Changing a minibinder against an HTH cro/C1-type domain-containing protein

The target is an HTH cro/C1-type domain-containing protein from Paenibacillaceae, possibly one domain of it.

Target sequence: MRVDNRSLRLEIEDQMKLHGYSLNKVAELTGINAGNLSMVLNGRARAMTIGHLDALAEVFGKHPGWLYELYTEECISDNKVSRPRLIPYLVRCVETGRVDCIEPVVSKILDNPKNVSIIFAAAEKLFENGRLEESAHFYQLVVDNNTYYKCH

Starting binder sequence: QDDDDDKKEERAKVIKQLVKKIKKLVKKLLKAFRKRRASGGSSEIEEEIEELKKEYRALARKLHFEYKKMVEDQ

Predicted starting complex, target first:
């Protein structure tokens, strides 16, 4: 079954029309292979990475986090989560100042407690990147969203 | 059944304390970074920072272990 984050693609297509950019022009400006970009934008065979979205934002003169609320559907679909997309997304939310996107995602994915490993992986990456307070905050989010016990 | 609930509660307390220790360690690391910036650096300050980073990673590993055990005990 194909899962299509249509809203995300429509916003990008609207920007392409506004700027008068063909697919080939966007591929040139982003440095993304045109065939790969075609597959990503049509949603047929490729999910969009956060790196793709950031590159597109730059090309359109937008800040990197401009569509991050729409990107959540690329990471989470019908009780399934994508570790490879979600971990970098959470890190990028911190790096771009879109901290408003983090707790809703954490709260949602921790309905399955095994998904905590995603939060831990993001915290580890933040620590290695020198973002110490943000790393510690991710561990606090795990405590605050722990569904097994409410202890004080 | 009551024993199981007690063990889960105790582990949750350990997890909470590990997070508190991590947050305190972040404060120590930030102080060490300020010292390095103010002094232009030294081998003593770099060693302090590296020791604090090692402690952070150890606490994070222990937290991962304790949380994994909590989930597995379901």
């Amino acid at each position: 079954m194909r899962v299509d984050n249509r809203s995300l693609r429509l916003e990008i297509e609207d920007q392409m029309k506004l700027h008068g950019y063909s697919l080939n022009k966007v591929a040139e400006l982003t440095g993304i292979n045109a065939g790969n970009l075609s597959m990503v934008l049509n949603g047929r065979a490729r999910a969009m990475t956060i790196g793709h979205l950031d590159a597109l934002a730059e090309v359109f003169g937008k800040h990197p986090g401009w569509l991050y609320e729409l990107y959540t559907e690329e990471c989470i679909s019908d009780n399934k989560v994508s570790r490879p997309r979600l971990i970098p997304y959470l890190v990028r939310c911190v790096e771009t100042g879109r901290v408003d996107c983090i707790e809703p995602v954490v709260s949602k994915i921790l309905d399955n407690p095994k998904n905590v490993s995603i939060i831990f992986a993001a915290a580890e990456k933040l620590f290695e990147n020198g973002r110490l307070e943000e790393s510690a905050h991710f561990y606090q989010l795990v405590v605050d969203n722990n569904t097994y016990y409410k202890c004080h | 059944q009551d024993d199981d609930d007690d063990k889960k509660e105790e582990r949750a307390k350990v997890i909470k304390q590990l997070v508190k220790k991590i947050k305190k360690l972040v404060k120590k690391l930030l102080k060490a970074f300020r010292k390095r910036r103010a002094s232009g650096g030294s081998s003593e300050i770099e060693e302090e920072i590296e020791e604090l980073k090692k402690e952070y990673r150890a606490l994070a590993r222990k937290l991962h272990f304790e949380y994994k055990k909590m989930v597995e005990d379901q």

None of these binders has been made or tested, so all structures and binding effects are computed predictions.

The first step applies V26H/Q74W to the binder, and predicted affinity decreases sharply. Val26, in the binder's first helix, originally rests against the target's Leu132 and Glu133, while the terminal Gln74 lies against target Tyr148. The variant cannot be placed reliably on the target. Both new side chains are bulkier, so crowding is plausible, but either could be responsible. The starting design remains the template, meaning the best design so far, on which the next step builds.

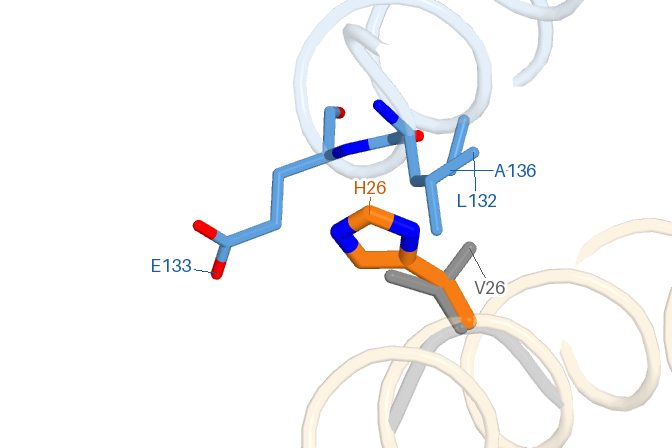
V26H near target Leu132, Glu133 and Ala136, with the variant laid onto the earlier pose; close-ups show old side chains in gray, new ones in orange and target residues in blue. Only one of the repeated predictions is pictured each time, with dashes for its possible hydrogen bonds; the text follows the consensus of the predictions, so the two can differ.

Next comes A60V/M70R, in the second helix, which is predicted to weaken binding greatly. Val60 meets target Tyr139 more fully than alanine did, but the charged Arg70 finds no lasting partner where Met70 touched target Tyr148. The binder also moves, losing contacts that include the hydrogen bond from its Lys23 to target Gln140. The pair is discarded.

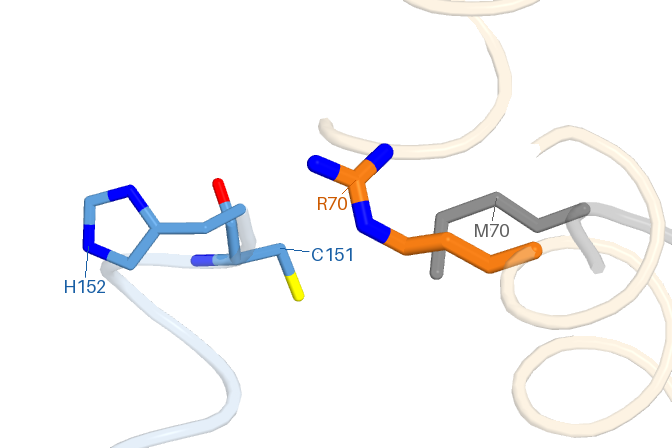
M70R near target Cys151 and His152, with the old binder laid onto the new pose.

With D5W/K23A, the modelled interface deteriorates severely. In the template, Asp5 only grazes target Tyr149, whereas Lys23 donates a hydrogen bond to target Gln140. Alanine cannot make that bond, and tryptophan adds a large ring near the start of the first helix. With no dependable placement for the variant, their effects cannot be separated, and neither is kept.

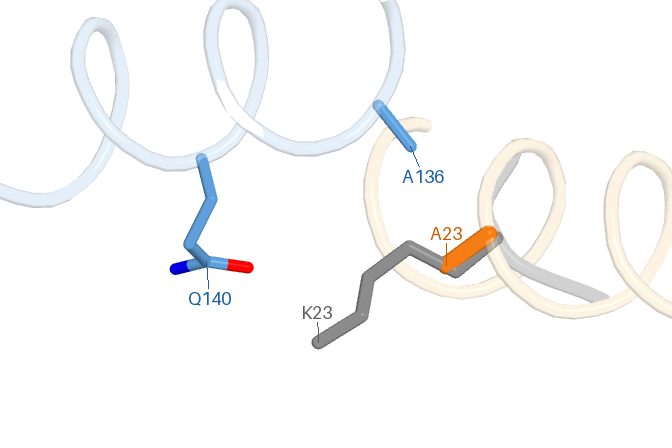
K23A beside target Ala136 and Gln140.

The single change V19L is computed to be unfavorable. At this position in the first helix, leucine touches the same target residues as valine: Tyr139, Gln140 and Val143. The contacts therefore do not explain the loss, though the longer side chain may fit less comfortably in a space that valine already fills. Val19 stays.

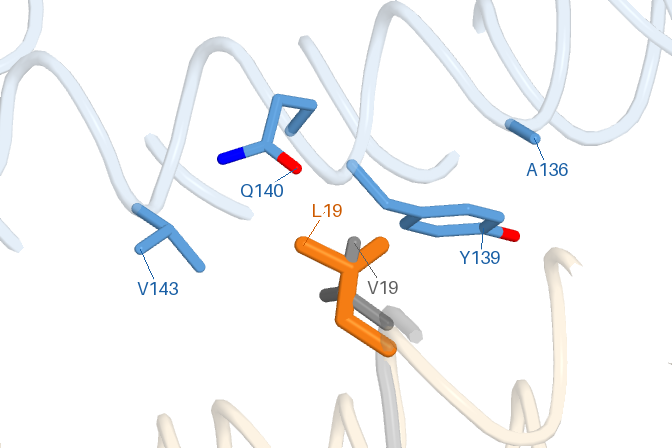
V19L among target Ala136, Tyr139, Gln140 and Val143.

For K16Y/I22V, the modelled interaction gets much weaker. Both positions lie in the first helix, where the template's Lys16 brushes target Val143 and its Ile22 sits against target Ala136 and Tyr139. One change introduces a rigid ring and the other trims a hydrophobic side chain. The resulting complex is too uncertain to show which matters, and the template is unchanged.

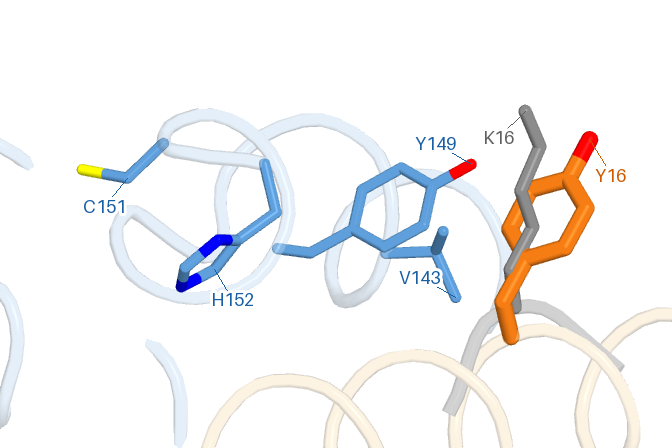
K16Y near target Val143, Tyr149, Cys151 and His152.

Predicted affinity decreases with K23L/Y67F. Leu23 reaches target Ala136 but gives up the hydrogen bond to Gln140. In the second helix, Phe67 keeps the tyrosine's contacts with target Val116, Phe120 and Val142 and adds Ser117. The missing hydrogen bond is the more visible cost, although the loss of the tyrosine hydroxyl is not tested separately. Both changes are dropped.

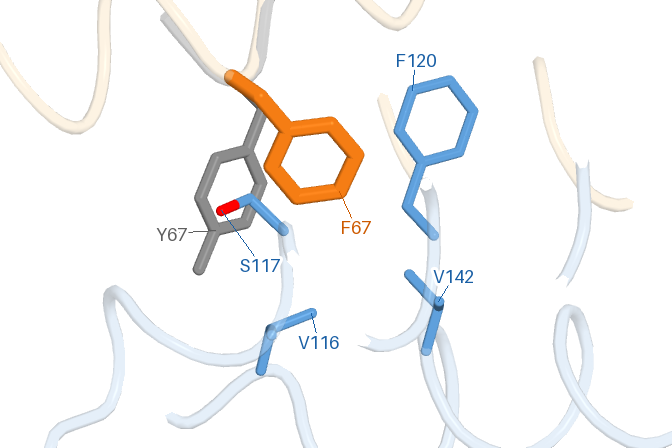
Y67F among target Val116, Ser117, Phe120 and Val142, with the old binder laid onto the new pose.

The combination K8L/Y56H is predicted to strengthen binding. In the second helix, Tyr56 lay against target Phe127 and hydrogen-bonded to Ser135. The smaller His56 keeps Phe127, reaches Glu124, and touches and hydrogen-bonds to Tyr139. In the first helix, position 8 trades contact with target Tyr149 for a light touch on Tyr148. Nearby contacts rearrange too, with the binder's Val26 gaining target Phe127 and its Lys53 losing it. Histidine may suit this partly aromatic, partly polar patch, but the gain belongs to the pair, and this variant becomes the template.

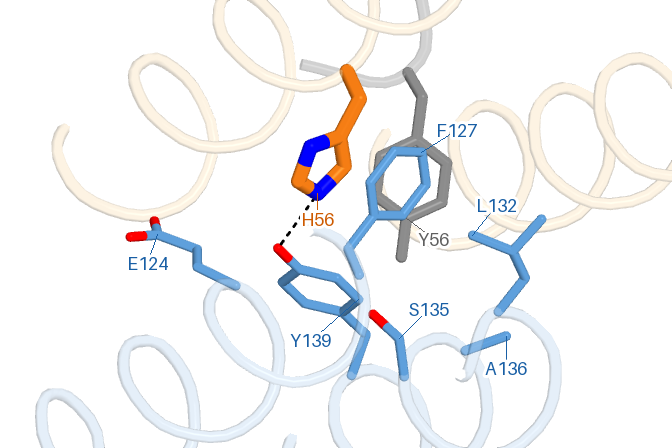
Y56H among target Glu124, Phe127, Ser135 and Tyr139.

On this template, K23S is computed to be unfavorable. Serine is polar but apparently too short to reach target Gln140, and it only skims Ala136. The binder's Val26 picks up Ala136 without making up the difference. Alanine, leucine and serine at position 23 have all appeared in variants predicted to bind less well, which suggests that lysine's combination of length and a hydrogen-bonding tip matters. Lys23 is retained.

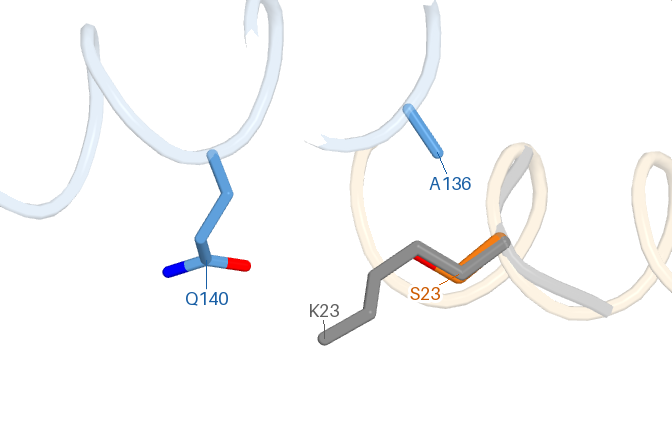
K23S beside target Ala136 and Gln140.

L30K/Q74L leaves predicted affinity essentially unchanged. Lys30, in the first helix, preserves the leucine's contacts with target Leu132 and Glu133 and adds a salt bridge to Glu133. Leu74, like the glutamine before it, hardly reaches target Tyr148. An exposed salt bridge often yields little because both charges must shed water, which may be the case here. The template stays as it is.

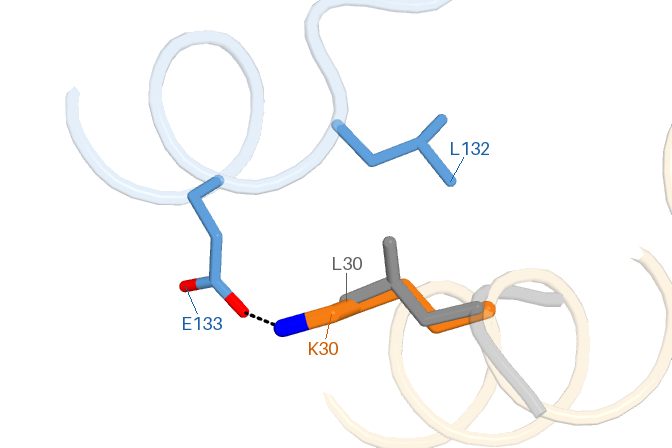
L30K beside target Leu132 and Glu133.

After L30A, the modelled interface deteriorates markedly. Alanine loses target Glu133 and keeps only a faint contact with Leu132. Read alongside the previous step, this suggests that position 30 needs enough hydrocarbon to cover that surface, which either leucine or the long stem of lysine can supply. Leu30 remains.

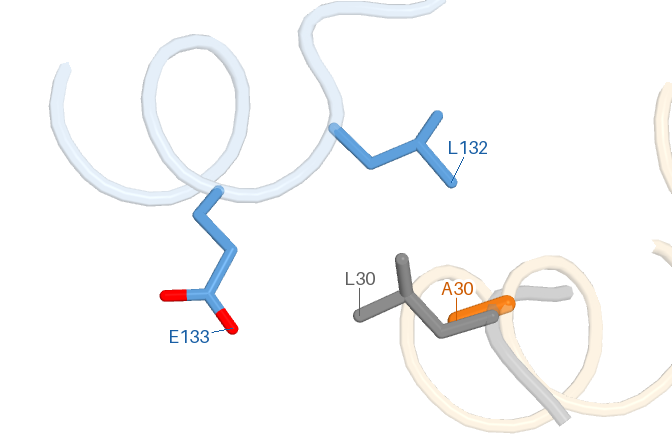
L30A beside target Leu132 and Glu133.

The modelled interaction gets weaker with H56Q/M70L. Gln56 still touches target Phe127 but loses Glu124 and Tyr139, including the hydrogen bond. Leu70 gains target Tyr148, where Met70 has no persistent partner in this template. A flexible amide may replace the histidine ring poorly, though the leucine could also contribute to the loss. Neither change is carried forward.

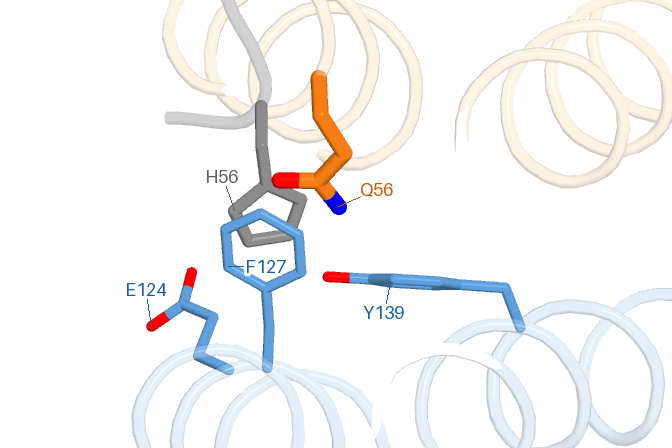
H56Q near target Glu124, Phe127 and Tyr139.

V71A, near the end of the second helix, is predicted to weaken binding. Valine leans on the ring of target Pro113, whereas alanine makes no consistent contact with the target. This small hydrophobic contact at the edge of the interface seems to be worth having, and Val71 is kept.

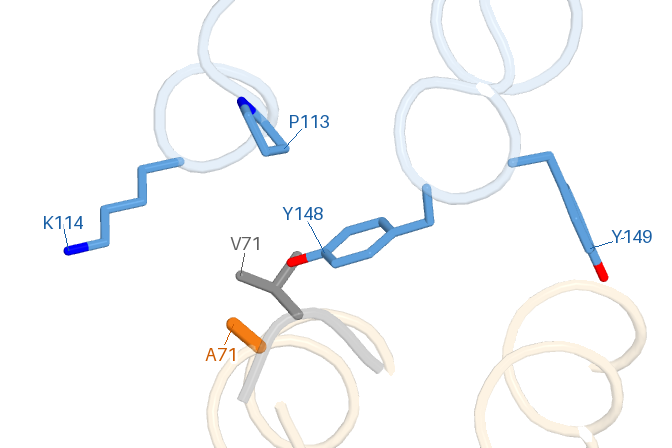
V71A near target Pro113, Lys114, Tyr148 and Tyr149.

Predicted affinity falls steeply with L29P. Proline still touches target Phe127 and Leu132, as leucine did. The binder's Leu30 loses target Glu133, while new contacts elsewhere include a salt bridge from binder Arg57 to target Glu128. Proline lacks a backbone amide hydrogen and tends to bend helices, so strain in the first helix is a likelier cause than missing contacts. The change is rejected.

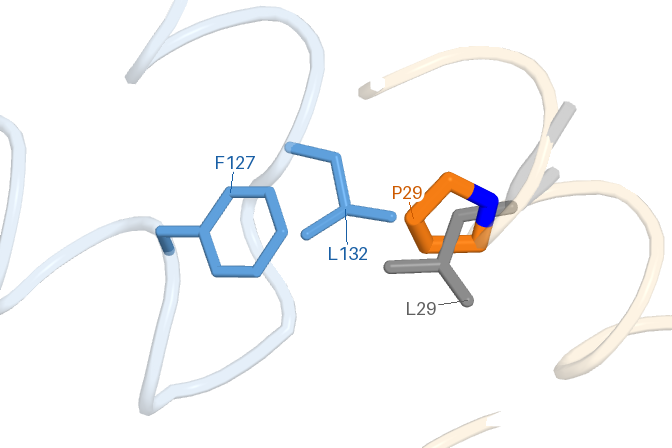
L29P against target Phe127 and Leu132.

At the same position, L29I is computed to be favorable. Isoleucine also contacts target Phe127 and Leu132. Around it, the binder's Val26 moves from Phe127 back to Glu133, Lys53 regains Phe127, and His56 loses Glu124 and its hydrogen bond to Tyr139. These exchanges do not clearly explain the gain. Isoleucine's branching may fit the hydrophobic patch better while leaving the helix intact. The template now carries K8L/L29I/Y56H.

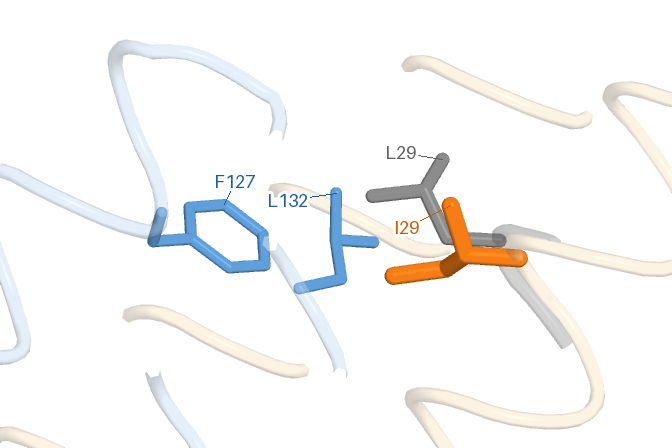
L29I against target Phe127 and Leu132.

M70N/Q74E is predicted to weaken binding substantially. Met70, which touches target Asn146 in the current template, gives way to an asparagine that contacts and hydrogen-bonds to Tyr149. Glu74 loses the glutamine's slight contact with target Tyr148, while other binder residues gain contacts with both tyrosines. The contacts do not account for so large a loss, and they show that a new hydrogen bond need not raise predicted affinity. The pair is set aside.

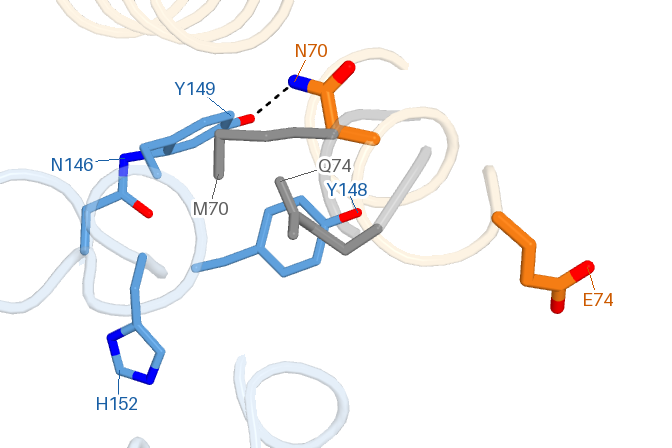
M70N/Q74E near target Asn146, Tyr148, Tyr149 and His152.

With A60V/H64F, the modelled interface improves. Ala60 scarcely reached target Tyr139, but Val60 sits against both Tyr139 and Phe120. One helical turn along, Phe64 keeps the histidine's contact with Phe120 and adds Ser117, while the binder's Tyr67 lets go of Phe120. More hydrophobic surface around these target rings is a reasonable explanation. A60V fared badly alongside M70R on an earlier template and is never tested alone, so neither change can take sole credit. Both join the template.

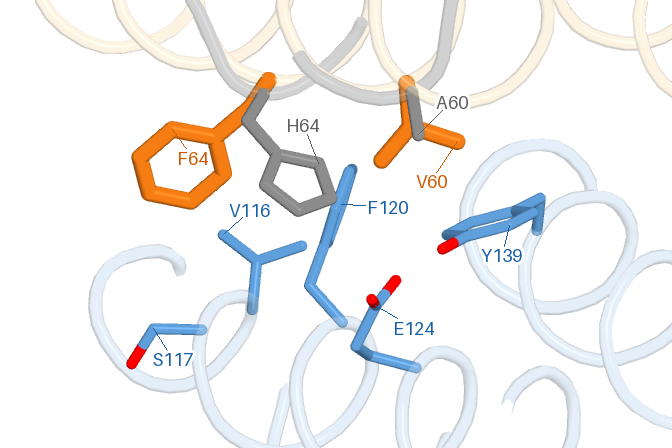
A60V/H64F near target Val116, Ser117, Phe120, Glu124 and Tyr139.

A12V makes no appreciable difference to predicted affinity. Ala12, early in the first helix, is only marginally in touch with target Tyr149. Valine forms no stable contact, and the binder's Lys16 also loses Tyr149. This position appears to be peripheral, and the template keeps alanine.

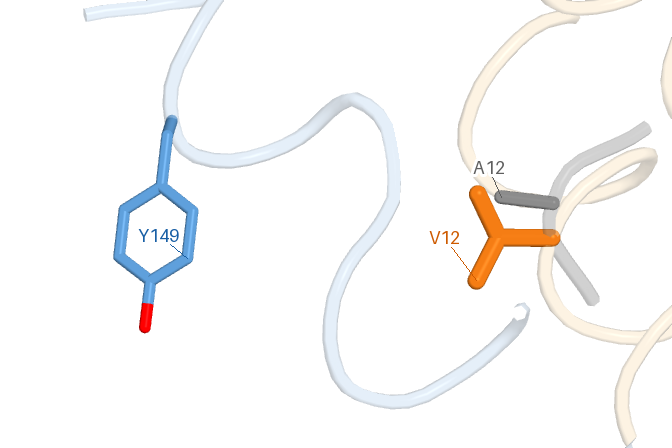
A12V near target Tyr149.

The modelled interaction gets far weaker with H56M/L63F. In the template's second helix, His56 lies against target Phe127, and Leu63 against Phe120 and Tyr139. The variant has no trustworthy binding position to inspect. Phenylalanine may overfill the space beside those rings, or methionine may stand in poorly for histidine. Neither is adopted.

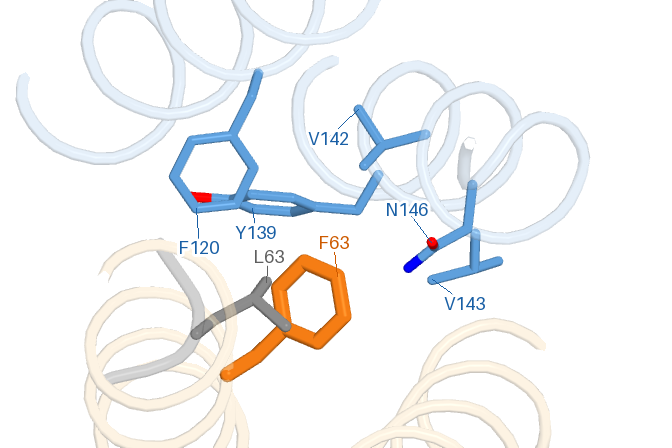
L63F among target Phe120, Tyr139, Val142, Val143 and Asn146.

H56W is computed to be strongly unfavorable. Tryptophan keeps the histidine's contact with target Phe127 and adds Tyr139, so a lack of contacts is not the explanation. Its double ring may be too large for the site, consistent with the earlier predicted gain when histidine replaced tyrosine as part of a pair. His56 stays.

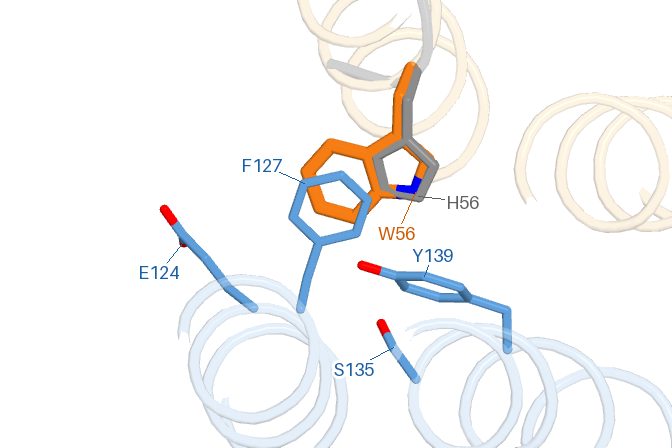
H56W among target Glu124, Phe127, Ser135 and Tyr139.

The best design overall carries K8L/L29I/Y56H/A60V/H64F. It is predicted to bind much more strongly than the starting design, and its interface is modelled with confidence.

Final binder sequence: QDDDDDKLEERAKVIKQLVKKIKKLVKKILKAFRKRRASGGSSEIEEEIEELKKEHRALVRKLFFEYKKMVEDQ

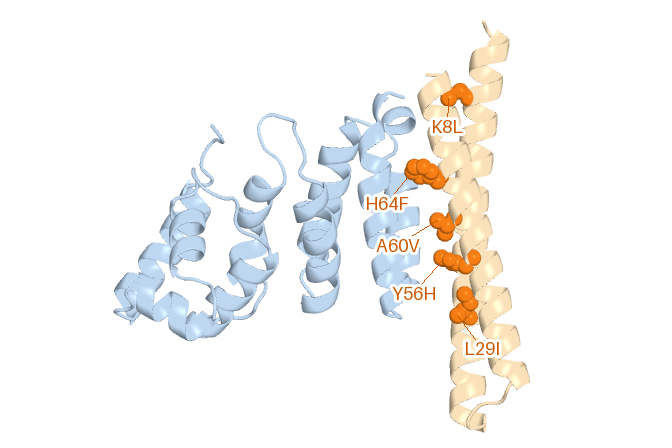
The final complex, with the target in pale blue, the binder in pale orange and the side chains that differ from the start as orange spheres.

For this target, the predictions favor a pair of helices presenting closely fitted, mostly hydrophobic side chains. On the binder's first helix, they favor a compact Val19 against target Tyr139, Gln140 and Val143, and a long Lys23 that can hydrogen-bond to Gln140. Binder Val26, Ile29, Leu30 and Phe33 cover target Leu132, with Ile29 also reaching Phe127. Position 30 appears to need length, and may accept lysine in place of leucine.

On the second helix, the predictions favor a small ring, His56, beside target Phe127, and the hydrophobic group of Val60, Leu63 and Phe64 around target Phe120, with Val60 and Leu63 also meeting Tyr139. Binder Tyr67 covers target Val116 and Val142, and Val71 supplies a useful contact with Pro113. The support for Val60 and Phe64, as for Leu8 beside target Tyr148, comes only from paired changes.

The predictions argue against proline at binder position 29, shortening the side chains at 23, 30 or 71, and extra bulk at 19 or 56. They also give no encouragement to replacing Met70, though it was only changed in pairs. Above all, they favor a side chain that fits its site over one that merely adds a contact, a hydrogen bond or a salt bridge.